The target was a SnoaL-like domain-containing protein from Haladaptatus.

Target sequence: MDSEAVVRAYYDSIDAHDYETFAGLFTPDVVHERPDRTIEGRDTLVSFMRDDRPNKETSHELSRVEENEESTVAEGHLLDADGEEMFAFEDDFTVVDGRIARIRTRTR

Starting minibinder sequence: NKSELKEKIKKLMERGYELFKDVVTDPELKKDLDELAELAKNFGDVNDPLFERVAEVLEKLIPELPYEASAYFERVLRKLKELAKQ

Backbone model:
Amino acid sequence: MDSEAVVRAYYDSIDAHDYETFAGLFTPDVVHERPDRTIEGRDTLVSFMRDDRPNKETSHELSRVEENEESTVAEGHLLDADGEEMFAFEDDFTVVDGRIARIRTRTR
Amino acid sequence: NKSELKEKIKKLMERGYELFKDVVTDPELKKDLDELAELAKNFGDVNDPLFERVAEVLEKLIPELPYEASAYFERVLRKLKELAKQ
């Protein structure tokens, strides 16, 4: 799966609450760096996204996905259950052999 | 339009409280979040002093919040500062 396709599947699987598909997108040792914490390991990341998100009835509205030499950058907005913008985000993905090995998240 | 931006900020503060009130467990952060919710009730109909107090509470609260909440309230603070420029 190419890098853009796997990155789009990341957001789609989160929004669909399809954690089986979600888990399959990552290397076993994936690292998710976010402003408040770093999540290490596929099982921990899946558990966090399934169980520990403050608001699960959200959706990602992507504005842009851009592949570069070493990463794929996705920009967009997180929407609440009513479709209202919560905030803008930027995620930087490292994809290795069609799987996500690293995510760096920041607020835009 | 200053009136529309004021109303939007009020609604965002009220919505933010609803989205995050049960997620913040630190008693000091809960206290600040509750204060923000009280300030929001009067924001749409009030003068500039509440405006400055809202900004003060947000600036104190944001660095202590978990990611999703801090990102949300940073957006609110930016809109508040936009209002100050009008």
């Amino acid at each position: 799966m190419d890098s853009e396709a796997v990155v789009r599947a990341y957001y789609d699987s989160i929004d669909a609450h399809d954690y089986e598909t979600f888990a399959g997108l990552f290397t076993p040792d994936v690292v998710h760096e976010r402003p408040d914490r770093t999540i290490e390991g596929r099982d921990t990341l899946v558990s966090f996204m399934r169980d520990d998100r403050p608001n699960k009835e959200t959706s990602h509205e992507l504005s842009r996905v851009e592949e570069n030499e070493e990463s794929t950058v996705a920009e967009g907005h997180l929407l609440d259950a009513d479709g209202e913008e919560m905030f803008a985000f930027e995620d930087d993905f490292t994809v290795v052999d069609g799987r996500i090995a690293r995510i760096r998240t920041r607020t835009r | 339009n200053k009136s529309e931006l004021k109303e939007k900020i009020k609604k965002l503060m009220e919505r933010g409280y609803e989205l995050f009130k049960d997620v913040v467990t630190d008693p000091e952060l809960k206290k600040d979040l509750d204060e923000l919710a009280e300030l929001a009730k009067n924001f749409g109909d009030v003068n500039d002093p509440l405006f400055e107090r809202v900004a003060e509470v947000l600036e104190k609260l944001i660095p202590e919040l978990p990611y999703e909440a801090s990102a949300y309230f940073e957006r609110v603070l930016r809109k508040l500062k936009e209002l100050a420029k009008q």

All structures and effects on binding described here were predicted by computation, and none was measured.

## Variant 1

In the starting binder, P66 grazed target D36, E68 paired with target R34 and lay against P54 and F87 near D36, and R75 bonded to the side chain and backbone of target E85. P66K+E68K+R75I scored far below this design, which remained the current lead. No reliable complex emerged, possibly because both salt bridges were removed and K68 would face a like charge.

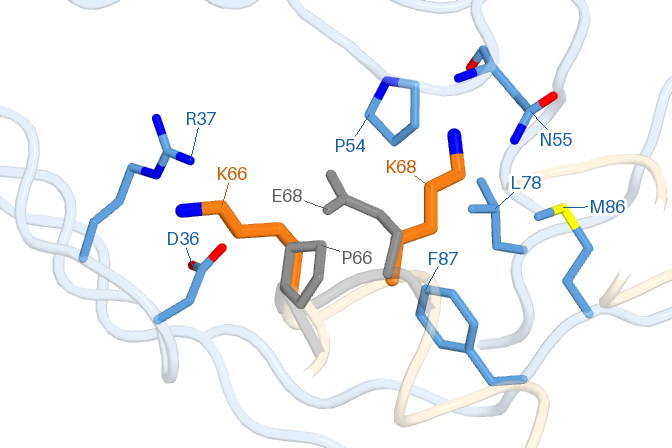
E68K and P66K are overlaid on the earlier pose near target D36, P54 and F87, with old side chains gray, new ones orange and target residues blue. The close-ups each come from a single predicted structure, whose polar contacts are dashed; the text follows the consensus of the predictions, so the two can differ.

## Variant 2

Y67E+R75I+R78K replaced a tyrosine that rested on target R34, P35, D36, F87 and T105, the arginine paired with E85, and another that brushed R108. Predicted affinity was much lower. The binder could not be placed with confidence, and losing the broad aromatic contact may have contributed.

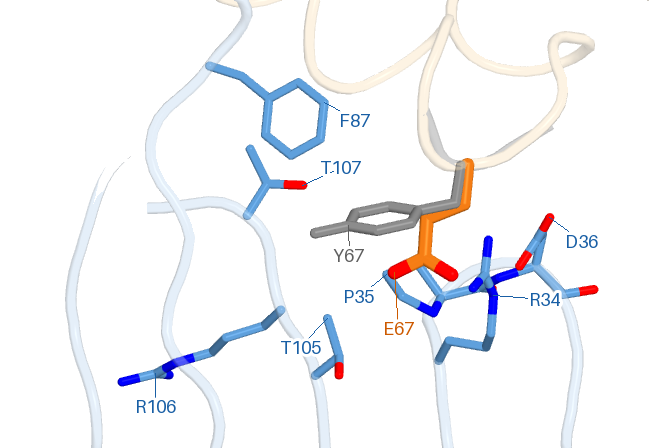
Y67E is superimposed on the earlier pose among target R34, P35, D36, F87 and T105.

## Variant 3

P66R+Y72A+R75Y+R78Y altered the binder's contacts with target M86 (Y72) and E85 (R75), along with its light touches on D36 and R108. The result was a large predicted loss. No dependable pose was found, perhaps because alanine covers little surface and tyrosine cannot replace arginine's charge.

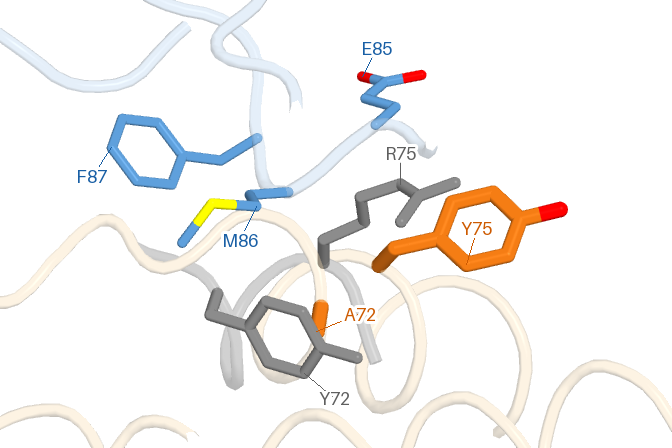
R75Y and Y72A are laid onto the earlier pose beside target E85, M86 and F87.

## Variant 4

K11R+A69I+K79L changed three residues that had no stable contact with the target. The variant scored above the starting design and became the current lead. R11 formed a salt bridge with target E84 and I69 settled against P54, while L79 stayed uninvolved. Arginine's reach and isoleucine's nonpolar bulk plausibly outweighed the weakening of binder L19's contacts and the loss of E68's packing on target F87.

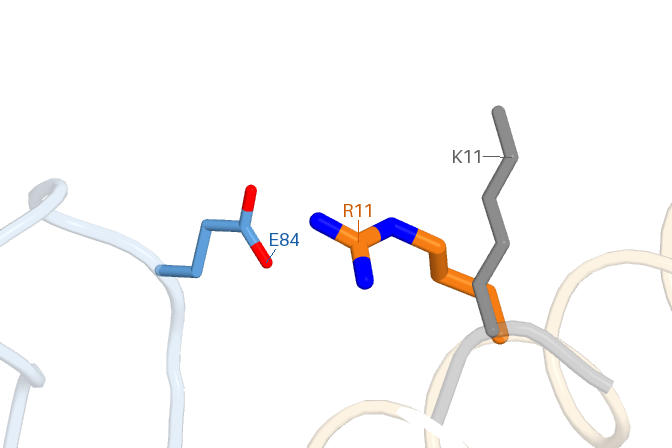
K11R is shown with target E84.

## Variant 5

In the current lead, P66 skimmed target D36, E68 engaged R34 and P54, and R78 hydrogen-bonded to the R108 backbone. P66A+E68W+R78P lowered predicted affinity sharply. The complex was too uncertain to interpret, although proline could disrupt helix 4 and tryptophan could crowd the interface.

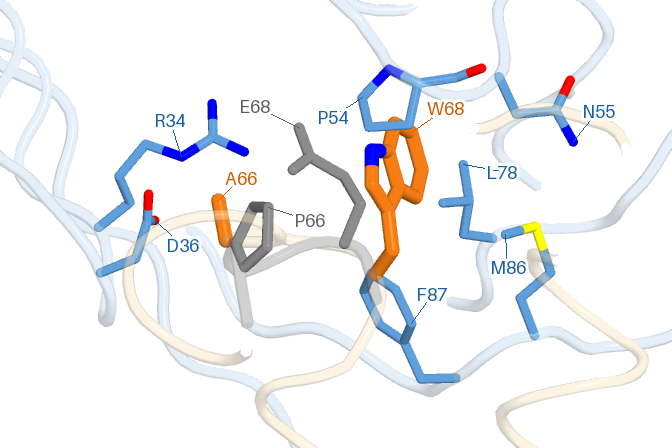
E68W and P66A appear near target R34, D36, P54 and F87.

## Variant 6

R11G+A71G+R75E replaced the binder's partners for target E84, F87 and E85, respectively. It scored far below the current lead. G11 lost contact, G71 only brushed target F87 and T107, and E75 merely grazed M86. New contacts elsewhere, including a hydrogen bond from binder E74 to target T107, did not compensate. Removing positive charge and adding an acid beside this acidic stretch was probably costly.

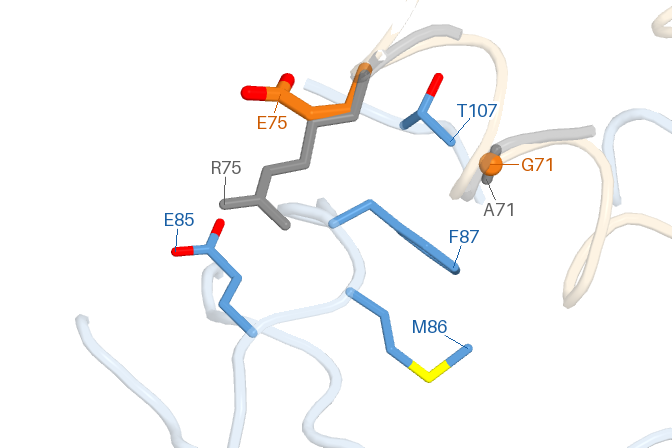
R75E and A71G are shown with target E85, M86, F87 and T107.

## Variant 7

P66K+A71I+Y72D+R75N changed the proline near target D36 and the residues lying against F87, M86 and E85. A large predicted loss followed, with no trustworthy pose. Isoleucine may have been too bulky against F87, and aspartate would be a poor partner for nonpolar M86.

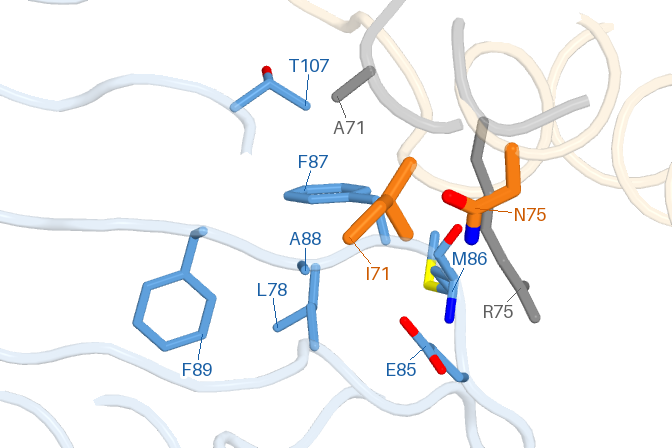
A71I and R75N are overlaid on the earlier pose near target E85, M86 and F87.

## Variant 8

On binder helix 1, E14 had no lasting contact, R15 paired with target D80 and D82, and L19 lightly touched N55 and M86. With E14I+R15K+L19M, predicted affinity was higher, and all three mutations were carried forward. K15 bridged target D80, D82 and E84, while M19 packed against M86. Binder L12 also met E84, though F20 left M86. A better-placed charge and a flexible nonpolar side chain may both have helped.

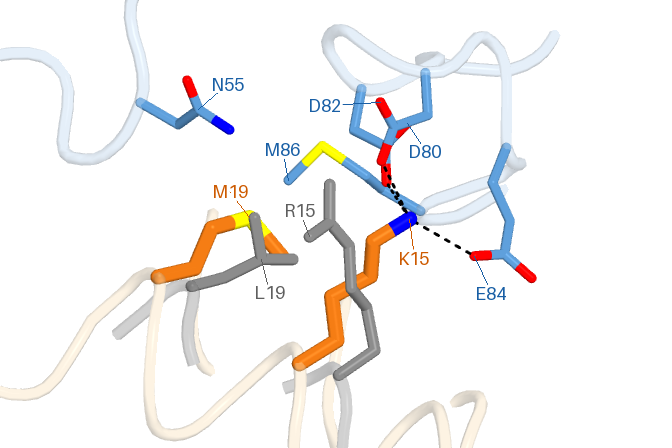
R15K and L19M are shown with target N55, D80, D82, E84 and M86.

## Variant 9

P49A+R53K+V57I altered helix 3 residues that made no persistent target contact. Predicted affinity was essentially unchanged, and the current lead was kept. The new residues also stayed off the interface, which likely explains the result.

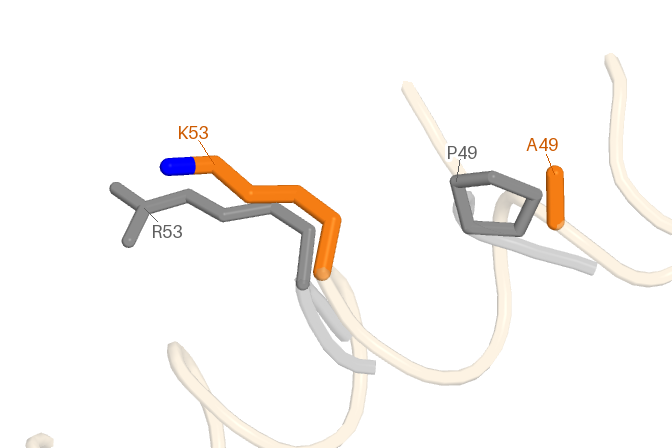
P49A and R53K are shown with no target residue close enough to draw.

## Variant 10

Binder F20 and I69 both lay against target P54, and Y72 against M86. F20Y+I69L+Y72F scored far below the current lead. F72 still reached M86, but neither Y20 nor L69 held P54, and binder K15 lost its bridge to E84. Packing around P54 may therefore depend on exact side-chain shape, although the missing Y72 hydroxyl could also have mattered.

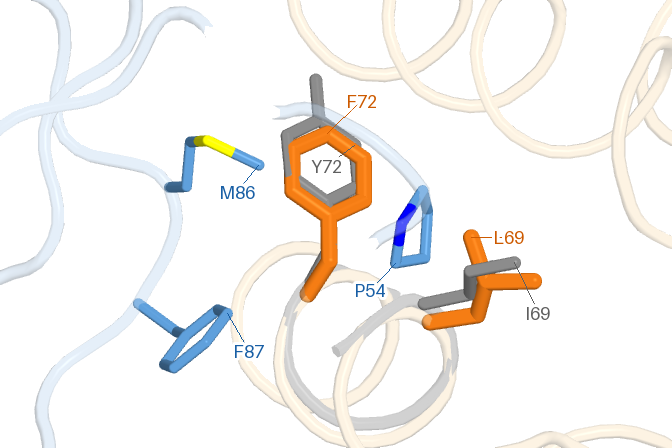
Y72F and I69L appear beside target P54, M86 and F87.

## Variant 11

V23Y+D48P+E64N+E74G replaced a valine on target P54, two acids without stable contacts, and a glutamate that grazed T107. It produced a predicted gain and became the current lead. Y23 kept the P54 contact, and the other new residues made none, so the contacts do not clearly explain the gain. A ring against proline, or less negative charge near an acidic site, might have contributed.

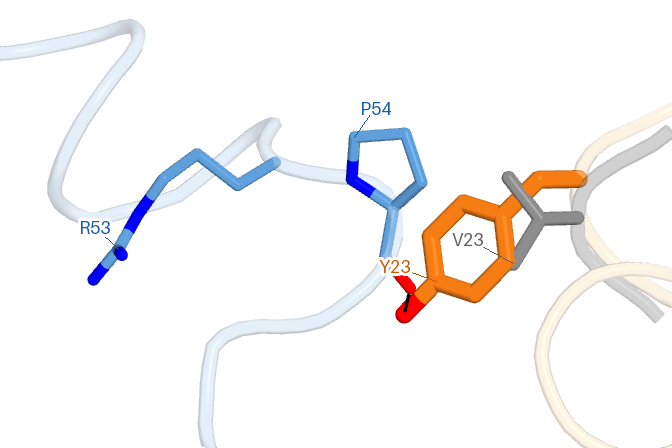
V23Y is shown with target R53 and P54.

## Variant 12

Y67H+A71H+R75H placed histidine at the binder's contacts with the target R34–D36 patch, F87 and E85. Predicted affinity fell steeply, and the binder's position was unresolved. Histidine is smaller than tyrosine, larger than alanine and mostly uncharged, so it may have suited none of these sites.

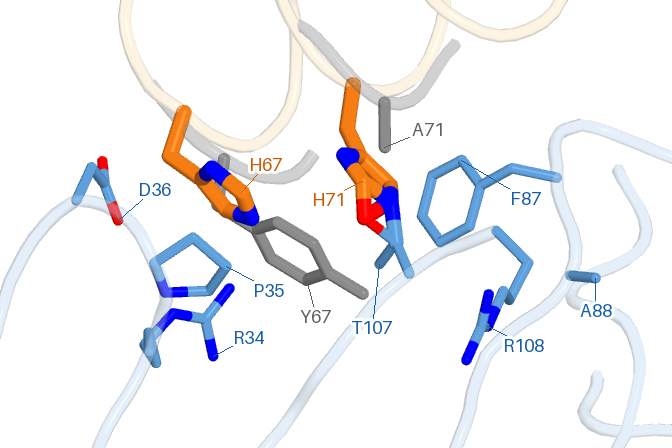
Y67H and A71H appear near target R34, P35, D36 and F87.

## Variant 13

Binder L12 rested on target E84, K15 bridged D80, D82 and E84, E68 touched P54, and A71 met F87. L12I+K15G+E68D+A71Q scored far below the current lead and gave no credible complex. Glycine cannot supply the lysine's salt bridges, and glutamine may have crowded F87.

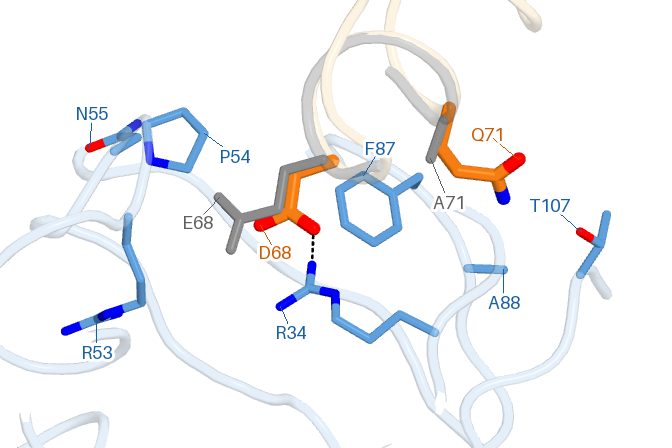
E68D and A71Q are shown near target R34, P54, F87 and T107.

## Variant 14

Y23K+I69A+Y72M changed two residues packed against target P54 and one against M86. The predicted loss was large. K23 and M72 kept their partners and binder M19 gained target N55, but A69 no longer reached P54. The shorter side chain and the removal of both rings probably thinned the packing.

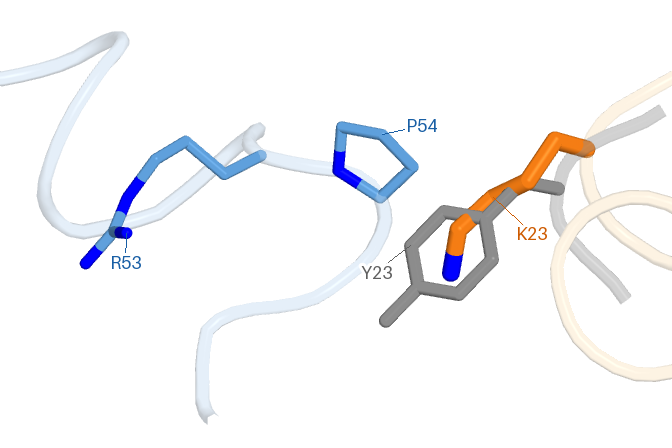
Y23K appears beside target R53 and P54.

## Variant 15

Binder M19 lay on target M86 and Y23 on P54, whereas I14 and D45 had no regular partners. I14E+M19W+Y23A+D45N scored about level with the current lead and was not adopted. W19 spread across target N55, D80 and M86, while A23 scarcely reached P54. Broader packing at one position may have offset a loss at the other.

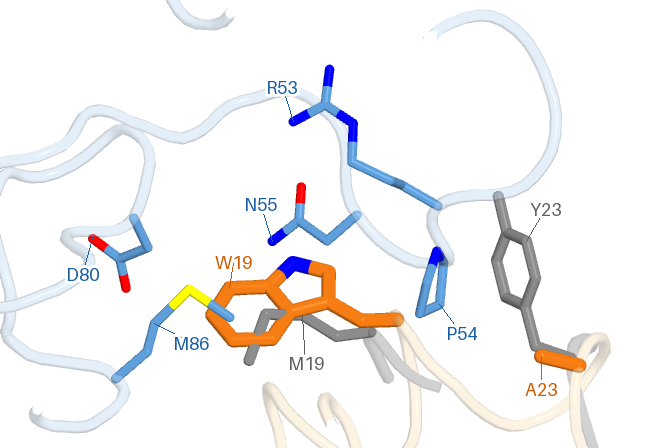
M19W and Y23A are shown with target P54, N55, D80 and M86.

## Variant 16

P66V+Y67S+A71L+Y72W altered the proline near target D36, the tyrosine spanning the R34–D36 patch, and the residues on F87 and M86. Predicted affinity was far lower, with no well-defined pose. Serine likely gave up much of the tyrosine's surface, while leucine and tryptophan may have overfilled their sites.

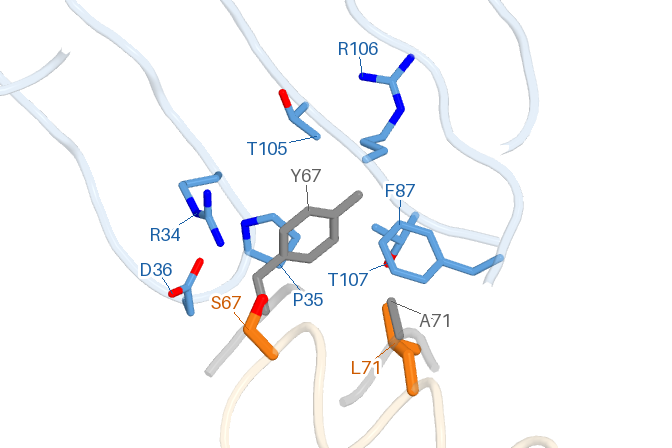
Y67S and A71L appear among target R34, P35, D36, F87 and T107.

## Variant 17

L12E+F20W+A71M replaced the residues resting on target E84, P54 and F87, respectively. It scored far below the current lead. E12 lost contact, W20 shifted to target M86, and M71 touched F87 and T107. Binder R75 gained a bond to the M86 backbone, but R11, K15 and I69 lost target E84, D82 and P54, respectively. Added bulk and charge repulsion may have displaced the binder.

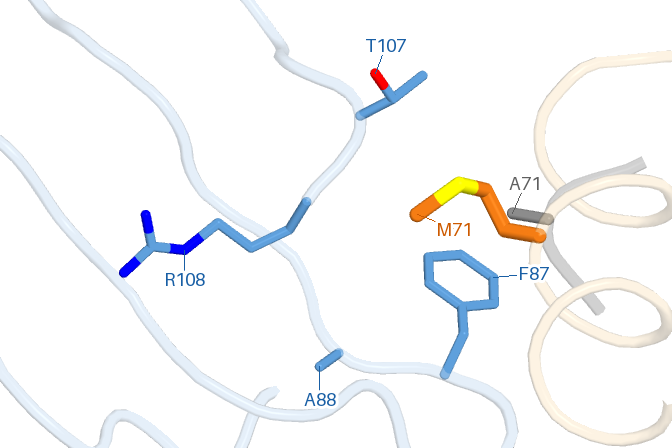
A71M is shown near target F87 and T107.

## Variant 18

M19P+Y23A+R78N changed the binder's contacts with target M86 and P54 and a glancing one with R108. A large predicted loss resulted. P19 met target N55, A23 stayed on P54, and N78 had no partner. Binder F20 gained M86, but L12 left E84 and R75 lost its salt bridge with E85. Since Y23A was tolerated in variant 15, albeit alongside W19, distortion of helix 1 by proline is a plausible cause.

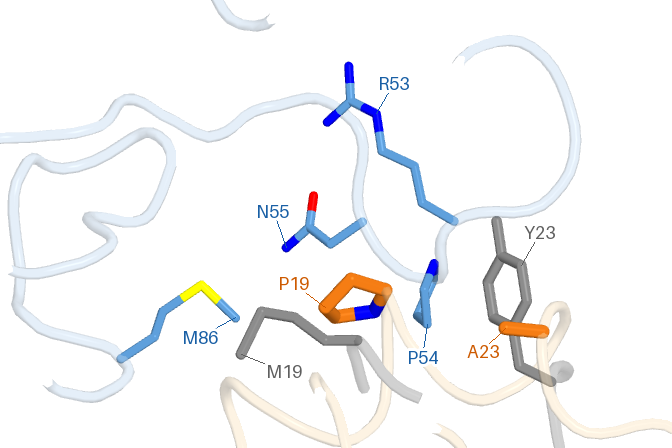
M19P and Y23A appear with target P54, N55 and M86.

## Variant 19

K15D+E68D+I69M replaced the lysine bridging target D80, D82 and E84 and two residues on P54. Predicted affinity was much lower than that of the current lead. D68 and M69 both retained P54, D68 paired with target R34, and binder M19 gained N55. However, D15 made no stable contact and binder L12 left E84, suggesting repulsion from the acidic cluster as the main cost.

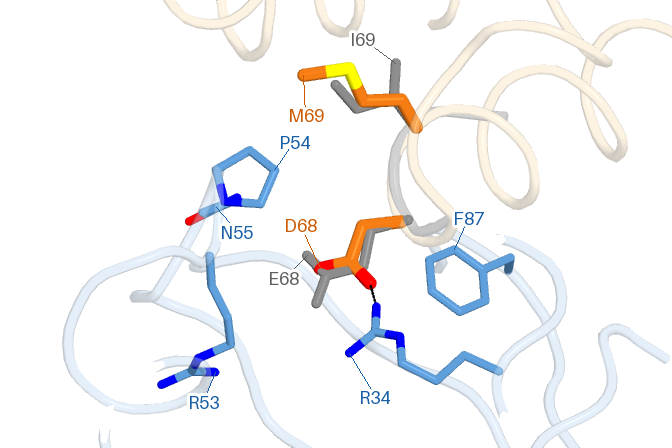
E68D and I69M are shown near target R34, P54 and F87.

## The final design

The best design was variant 11, which scored far above the start and had a confidently predicted interface. It combined K11R+A69I+K79L, E14I+R15K+L19M and V23Y+D48P+E64N+E74G.

Final sequence: NKSELKEKIKRLMIKGYEMFKDYVTDPELKKDLDELAELAKNFGDVNPPLFERVAEVLEKLIPNLPYEISAYFGRVLRLLKELAKQ

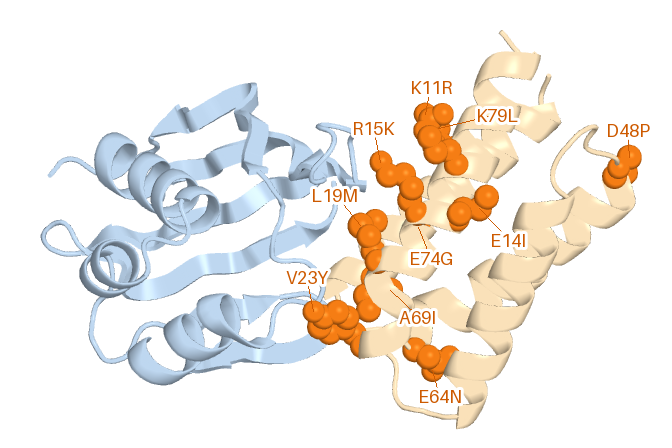
The final complex is shown with the target pale blue, the binder pale orange and side chains that differ from the start as orange spheres.

Because mutations were always made in groups, preferences at single positions remain inferences. The predictions favored positive side chains on binder helices 1 and 4 facing the target's acids: R11 at E84, K15 among D80, D82 and E84, and R75 at E85. They also favored nonpolar or aromatic packing, with binder F20, Y23 and I69 around target P54, M19 and Y72 on M86, and Y67 across R34, P35, D36, F87 and T105. A small alanine at binder position 71 suited target F87, while L12 and E68 added packing against E84 and P54.

The predictions disfavored designs that put acids at binder positions 12, 15 or 75, replaced Y67 or A71, loosened the packing around target P54, or introduced proline within either contacting helix. Mild changes on helix 3, away from the interface, made little predicted difference.